Designing a small binder against a bacterial HxlR-type protein

How can one binder cover greasy side chains while satisfying the charges beside them? That is the problem at this site on a bacterial HTH hxlR-type domain-containing protein, where phenylalanines, valines and an isoleucine lie among glutamates and arginines. Nothing here was measured: all structures and effects on binding are a model's predictions.

Target sequence: MRKTEKRSDCPISRTLDIFGDKWTLLIMRDLAFRGFQFYNEFLDSGEGIATNVLSDRLKMLEDKGIIISKKYEKLKTRKQYGLTKIGINTVPIILEMLVWGVNFDDSTIVVPEFYERFLNDKESLLKEVMTSLEEGMHKNFC

Starting binder: MSYRDFLKFVEQGPGSNFFQRAKEFMVKELLKRYPDVDKEDAKKLVYKVVAKYLERYLKGGNKTDEEIAEIAKKLIRQFDFFIFFLYLQLRRR

The predicted pose of the binder on its target:
Amino acid sequence: MRKTEKRSDCPISRTLDIFGDKWTLLIMRDLAFRGFQFYNEFLDSGEGIATNVLSDRLKMLEDKGIIISKKYEKLKTRKQYGLTKIGINTVPIILEMLVWGVNFDDSTIVVPEFYERFLNDKESLLKEVMTSLEEGMHKNFC
Amino acid sequence: MSYRDFLKFVEQGPGSNFFQRAKEFMVKELLKRYPDVDKEDAKKLVYKVVAKYLERYLKGGNKTDEEIAEIAKKLIRQFDFFIFFLYLQLRRR
Repeated sequence: MRKTEKRSDCPISRTLDIFGDKWTLLIMRDLAFRGFQFYNEFLDSGEGIATNVLSDRLKMLEDKGIIISKKYEKLKTRKQYGLTKIGINTVPIILEMLVWGVNFDDSTIVVPEFYERFLNDKESLLKEVMTSLEEGMHKNFC
Repeated sequence: MSYRDFLKFVEQGPGSNFFQRAKEFMVKELLKRYPDVDKEDAKKLVYKVVAKYLERYLKGGNKTDEEIAEIAKKLIRQFDFFIFFLYLQLRRR
């Protein structure tokens, strides 16, 4: 089955056509929480992504309107990537995955201050994170 | 000064002040990425975060030098994931 072919009408199934391998969500994590904007930053993220896979996933995410790119103003030979509004809406999903992963696998670690805030003040944290990402999107791509 | 240079420092062994050097590195990187934040507020936040990290992962008594070094490496690896959240907290102030 090719990734782009419709497998079912289930929204979860359709979401897996985009995020069903680890690379696309890891790219989204790096865009949202590590401030990555450039190809080499994603390549050197520490997850071991191969160049052909990274190029393919960045193209697919951009084709679907989840991320956007432009020539970087300070060095026009370099692409600058960013989240769109659609891409920013994945943040709640990624944060729930983080908390689930910390609880599932005790060999994982998390900065305790963030974890405590997500448990005790989730709505405020989500609002702050997403508002800041929207401000960055407007600053750099609008 | 670089992340790679700091990893080399951590690998030299636990006889140095790992966590003091980690705190200094984290403050410098935070200010480098977000120069608008107040330096003293950044120091206070980073020191608080590192203190909570140590309390969580060093509790339970004596650790070998190798265990301490591994915990320090994990802290530095996690810093990039959470630098944005640290910035958000500084903005609220």

The 93-residue binder meets the target mainly through its helices 3 and 4. Each mutant is made from, and compared with, the incumbent, the best design so far. Changes always refer to the binder, and the residues they contact belong to the target.

1. Q: In helix 4, L88 rests on V129 and Q89 hydrogen-bonds to E113. What does L88E + Q89R do? A: It is predicted to bind worse, and cannot be placed reliably on the target. A glutamate probably makes a poor neighbor for the nonpolar valine, though either change could be responsible.

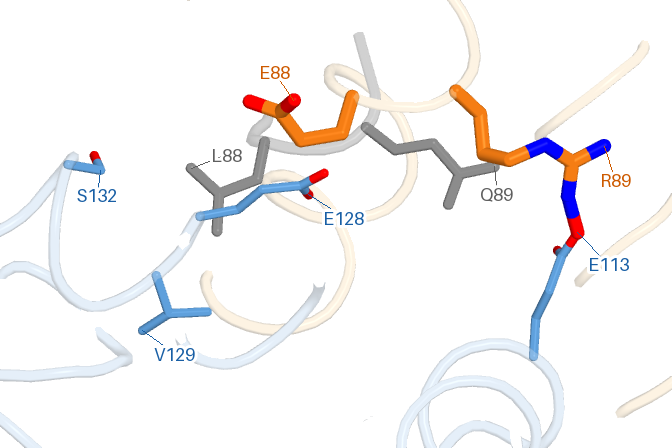
L88E + Q89R near target E113 and V129, with old side chains gray, new ones orange and target residues blue. Dashes in these pictures mark polar contacts in a single prediction; a bond that most other predictions lack is treated as absent in the text.

2. Q: F81 lies against R29 and R34, while R92 pairs with E128 but sits near the like-charged R117. How does F81D + R92N fare? A: Predicted affinity decreases, and the binding arrangement is uncertain. An acid might seem to suit two arginines, but partly burying it may cost more than it returns.

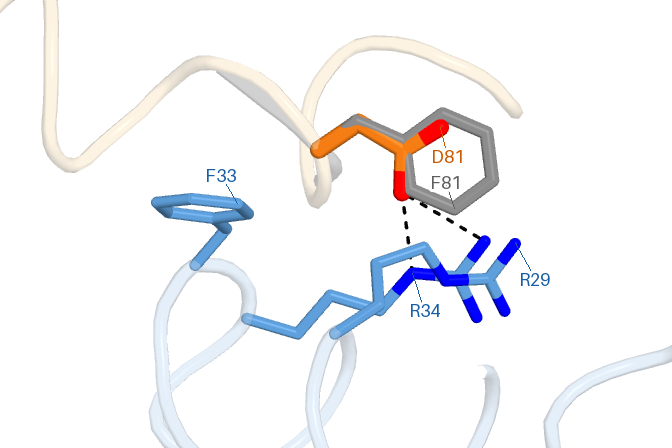
F81D with target R29, F33 and R34.

3. Q: Q78 leans on I109. What follows from Q78L + R92S, which also removes the arginine facing E128? A: Predicted binding is about the same, so the incumbent stays. L78 spreads across I109, V110 and V111, while S92 keeps no steady contact and binder K52 loses its salt bridge to E116. Gains and losses may cancel.

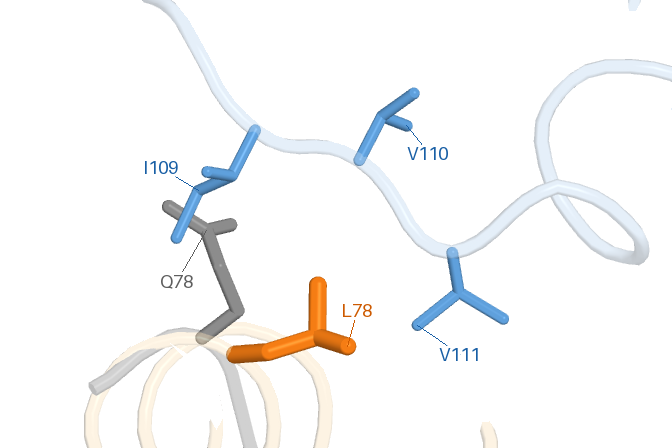
Q78L with target I109, V110 and V111.

4. Q: L45 in helix 3 grazes E113, F82 covers V110 and V111, Q89 bonds to E113, and R91 engages S132 and E135. What about L45F + F82V + Q89K + R91E? A: The set is predicted to destabilize the complex, leaving no dependable pose. One plausible cause is that E91 would repel E135, the arginine's former partner.

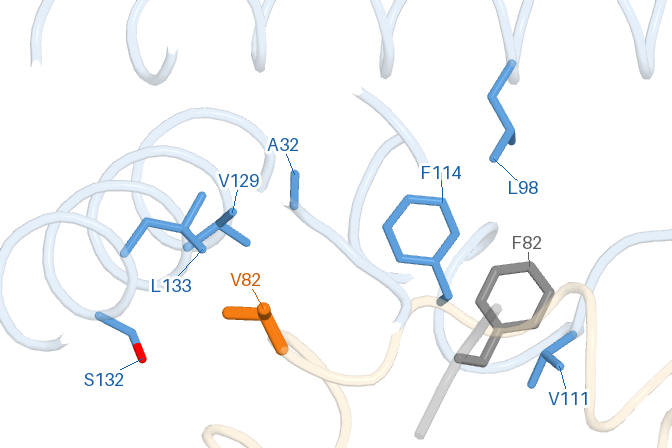
F82V, overlaid on the earlier design's pose, with target V111 and F114.

5. Q: R33 in helix 2 hydrogen-bonds to the backbone of target R34, and D80 forms a salt bridge with that residue's side chain. What happens with R33W + D80W? A: Predicted binding is weaker, with no clear placement. Tryptophan cannot replace the charge pair, and the bulky rings may crowd this loop.

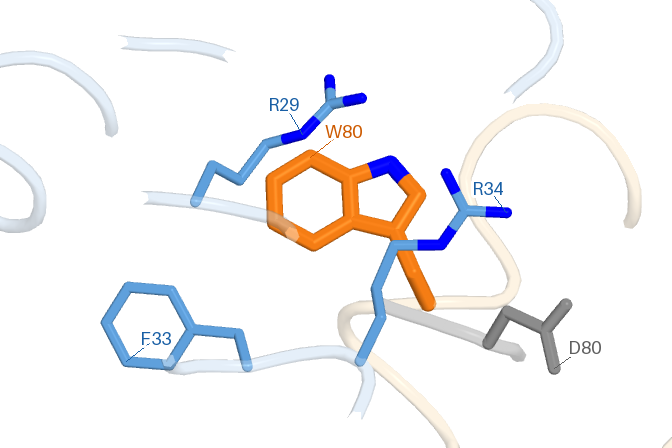
D80W with target R29, F33 and R34.

6. Q: F81 sits on R29 and R34, and L88 on V129. What is the effect of F81Y + L88F? A: Predicted affinity falls. Without a trustworthy pose, contacts cannot explain why these modest changes matter, although both add bulk.

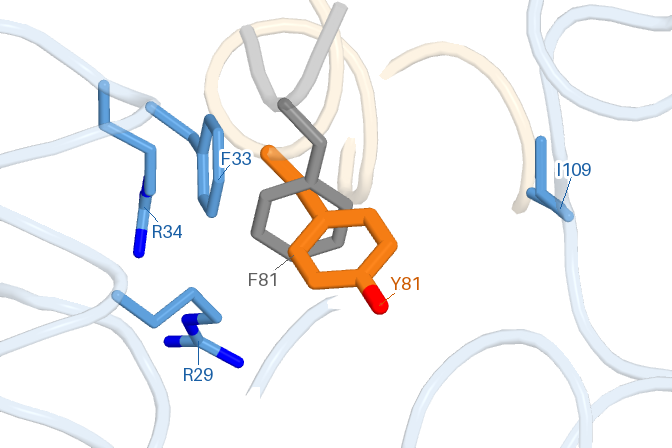
F81Y with target R29, F33, R34 and I109.

7. Q: In helix 3, K48 brushes E113, R56 meets P112 and Y57 meets I109; in helix 4, F85 lies on F33 and F114. How does K48Y + R56L + Y57W + F85M compare? A: It is predicted to bind worse, and its position is unresolved. Losing the ring at 85, beside two target phenylalanines, is one possible reason.

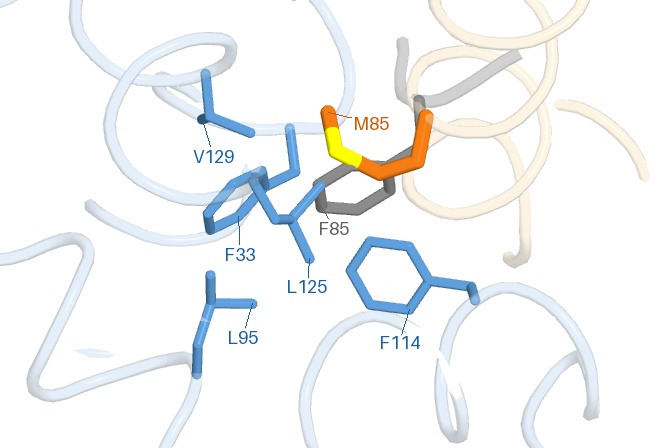
F85M with target F33, F114 and V129.

8. Q: Y53 touches I109, and F84 nestles against F33, S132 and L133. What comes of Y53F + F84W? A: Predicted affinity increases greatly, and this mutant becomes the incumbent. F53 now rests on P112. W84 contacts F33, F114 and V129 and hydrogen-bonds to the backbone of A32, while Q89 switches from E113 to R117. Tryptophan offers both a broad ring and an NH donor, which probably suits this spot, but the changes are not tested separately.

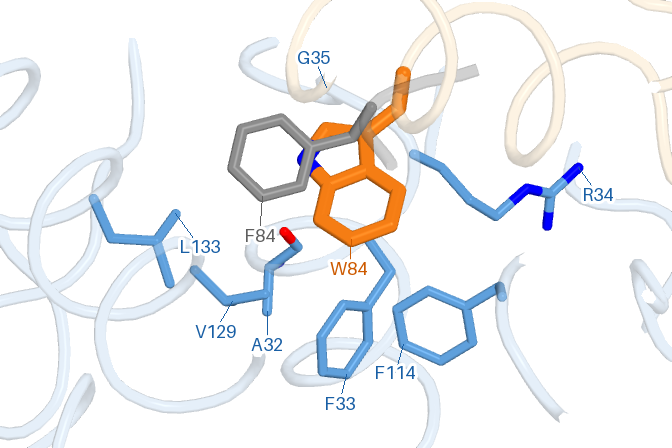
F84W with target A32, F33, F114 and V129.

9. Q: Y57 now touches I109 and bonds to the V110 backbone, D80 pairs with R34, Q89 bonds to R117, and R91 pairs with E135. What does Y57L + D80G + Q89H + R91E bring? A: Predicted binding is much weaker, with no settled pose. The side chains behind two salt bridges and a backbone hydrogen bond go at once, and glycine may also loosen helix 4.

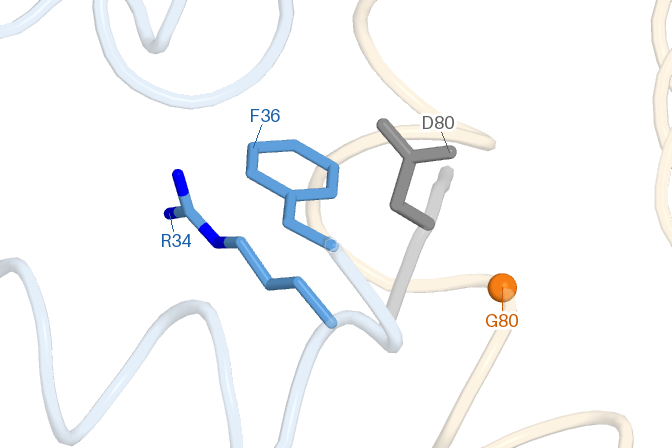
D80G with target R34 and F36.

10. Q: V49 contacts E113, F53 and R56 share P112, and F82 covers V111. Where does V49A + F53W + R56Q + F82W lead? A: Predicted affinity decreases. W53, Q56 and W82 keep those partners, but A49 has no steady contact, Y57 leaves I109 and V110, and K48 loses a salt bridge to E113. The larger rings may push their neighbors out of position.

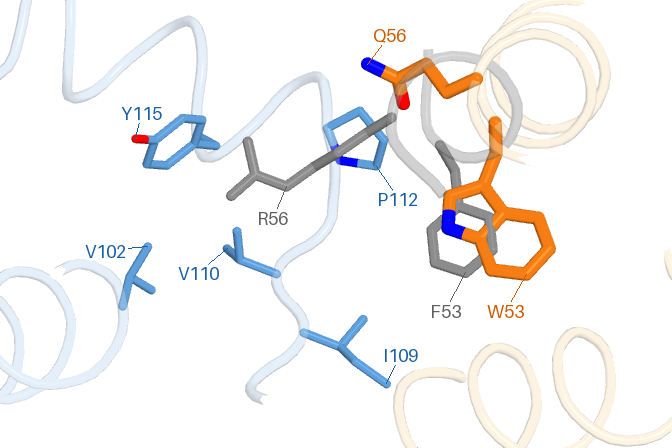
F53W + R56Q with target I109, V110 and P112.

11. Q: R56 lies on P112, F81 now on F33, V111 and F114, and F82 on V111, while R92 pairs with E128. What about R56Y + F81S + F82L + R92N? A: Predicted binding is essentially unchanged, and the incumbent remains. Y56 and L82 keep their partners, S81 and N92 only skim the target, and the D80 salt bridge and Q89 hydrogen bond disappear. A tyrosine ring against proline may compensate, though the contacts do not show how.

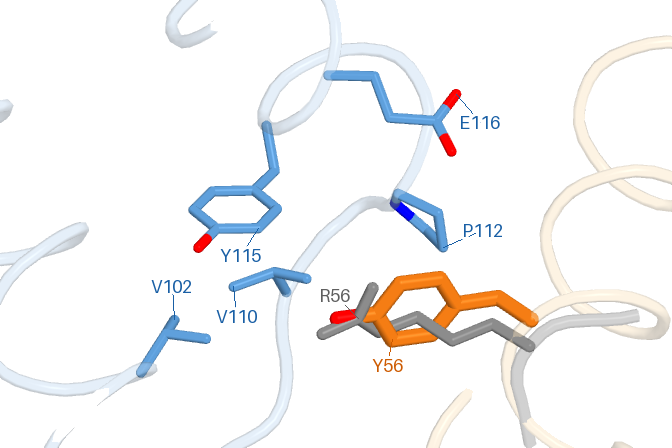
R56Y with target P112, Y115 and E116.

12. Q: V49 touches E113, and R91 pairs with E135. How does V49I + R91H turn out? A: It is predicted to destabilize the complex. I49 still meets E113, but H91 holds no steady contact. Histidine is shorter and mostly neutral, so the missing salt bridge is the likelier cause.

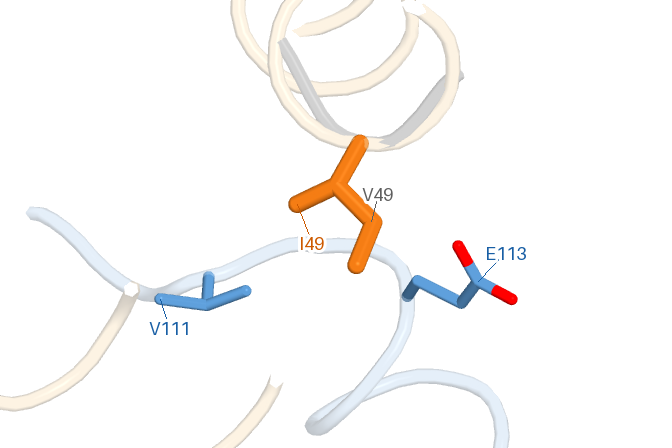
V49I with target V111 and E113.

13. Q: R56 sits on P112, F81 and F82 cover the nonpolar patch around V111, and R91 reaches E135. What does R56L + F81L + F82R + R91L do? A: It is predicted to bind far worse and has no reliable placement. Putting a charge by V111 while taking one away from E135 plausibly mismatches both surfaces.

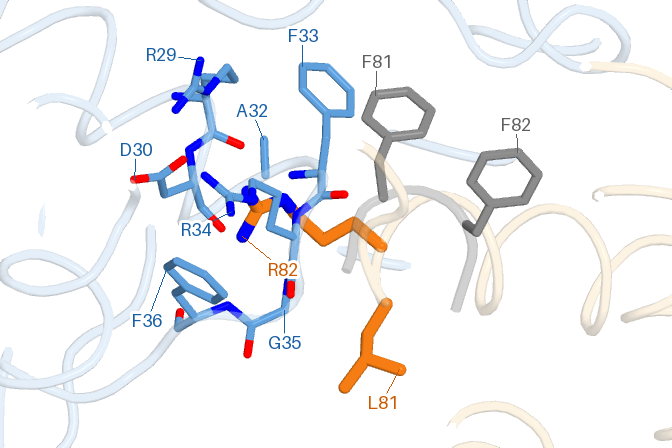
F81L + F82R, overlaid on the earlier design's pose, with target F33 and R34.

14. Q: F53 contacts P112, Q78 contacts I109, F81 lies on F33, V111 and F114, and F85 on E113 and F114. What results from F53V + Q78R + F81Y + F85Y? A: Predicted affinity drops sharply, and the pose is uncertain. This is the second loss involving Y81, whose hydroxyl may fit poorly among nonpolar residues; shrinking F53 could also contribute.

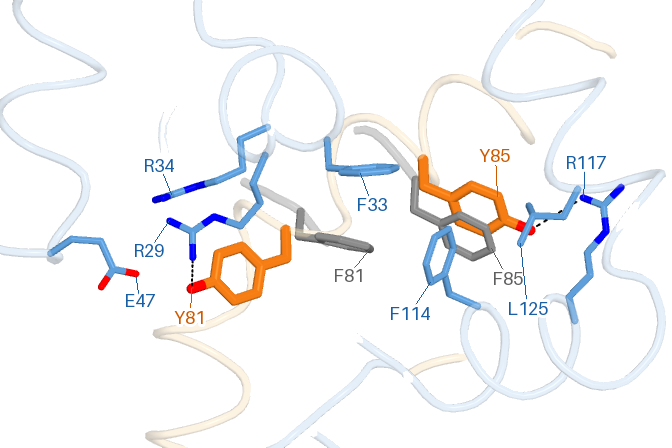
F81Y + F85Y with target F33, R34 and F114.

15. Q: V49 touches E113, K52 pairs with E113 and E116, R56 meets P112, and F85 meets E113 and F114. What is the verdict on V49Q + K52Y + R56Y + F85Y? A: The set is predicted to stabilize the complex greatly, making it the incumbent. Y52 spans P112, E113 and E116 and hydrogen-bonds to E116, while Y85 adds a hydrogen bond to E113. Q49 and Y56 keep the old partners. Tyrosines can both cover surface and donate to carboxylates, which may outweigh the lost salt bridges. Y85 also appears in mutant 14, so its context evidently matters.

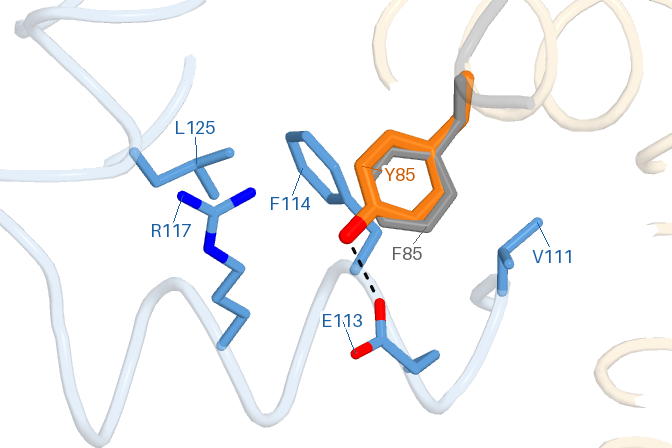
F85Y with target V111, E113 and F114.

16. Q: Y52 bonds to E116 and Y85 to E113, and both lie against the target. What happens with Y52A + Y85M? A: Predicted binding is far weaker, with no credible pose. Both rings and both hydroxyls are gone, which suggests that at least one of these tyrosines is important.

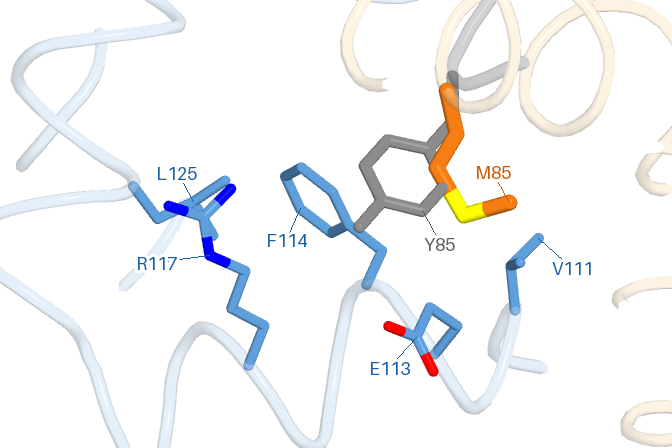
Y85M with target V111, E113 and F114.

17. Q: Q78 touches I109 and bonds to its backbone, F81 covers F33, V111 and F114, Q89 grazes E113 and E128, and R92 has no steady partner. How does Q78L + F81M + Q89K + R92S fare? A: It is predicted to bind better and becomes the incumbent. L78 covers I109 and V110, M81 keeps the phenylalanine's partners, and S92 brushes E128. K89 forms a salt bridge with E113, to which Q49 now hydrogen-bonds. Since Q78L + R92S made little difference earlier, M81 or K89 may supply the gain, but the surrounding design has changed too.

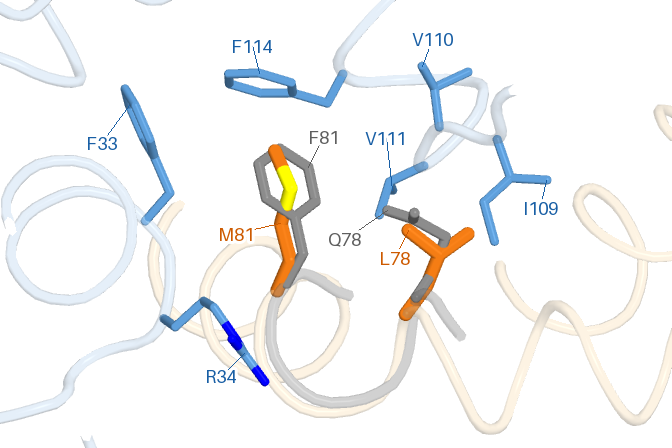
F81M + Q78L with target F33, I109, V110, V111 and F114.

18. Q: Q49 bonds to E113, F82 covers V111, L88 lies on E128 and V129, and R91 pairs with E135. What follows from Q49E + F82N + L88N + R91S? A: Predicted affinity decreases steeply, and no pose can be trusted. Likely reasons are an acid facing E113, polar amides against two valines, and the removal of E135's partner.

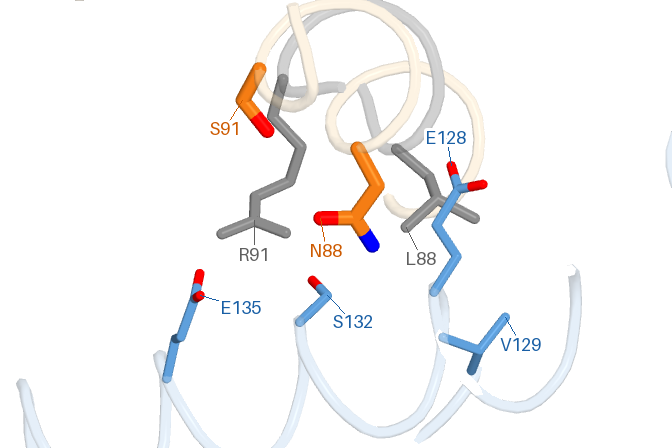
L88N + R91S, overlaid on the earlier design's pose, with target V129 and E135.

The best design overall is mutant 17, which carries the changes from mutants 8 and 15 along with its own. It is predicted to bind far better than the start, with a confidently modelled interface.

Final binder: MSYRDFLKFVEQGPGSNFFQRAKEFMVKELLKRYPDVDKEDAKKLVYKQVAYFLEYYLKGGNKTDEEIAEIAKKLIRLFDMFIWYLYLKLRSR

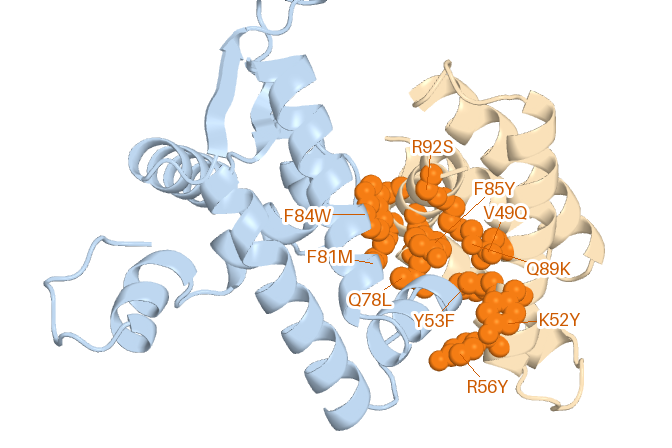
The final complex, with the target pale blue, the binder pale orange and side chains that differ from the start as orange spheres.

What does this target want? The predictions favor a nonpolar center on the binder: W84 against F33, F114 and V129, with a hydrogen bond to the A32 backbone, surrounded by L78, M81, F82 and L88. They favor rings around target P112, from F53, Y56 and Y57, the last also bonding to the V110 backbone. For the acidic E113 and E116, they favor the hydrogen-bond donors Q49, Y52 and Y85, together with the positive K89. The salt bridges from D80 to R34 and from R91 to E135 appear worth keeping, whereas R92 seems dispensable.

The predictions disfavor acids facing target glutamates, charged or polar side chains at 82 and 88, tyrosine at 81, methionine at 85, and every replacement tried at 57, 80 and 91. Because all changes come in groups, these preferences are inferences rather than isolated effects.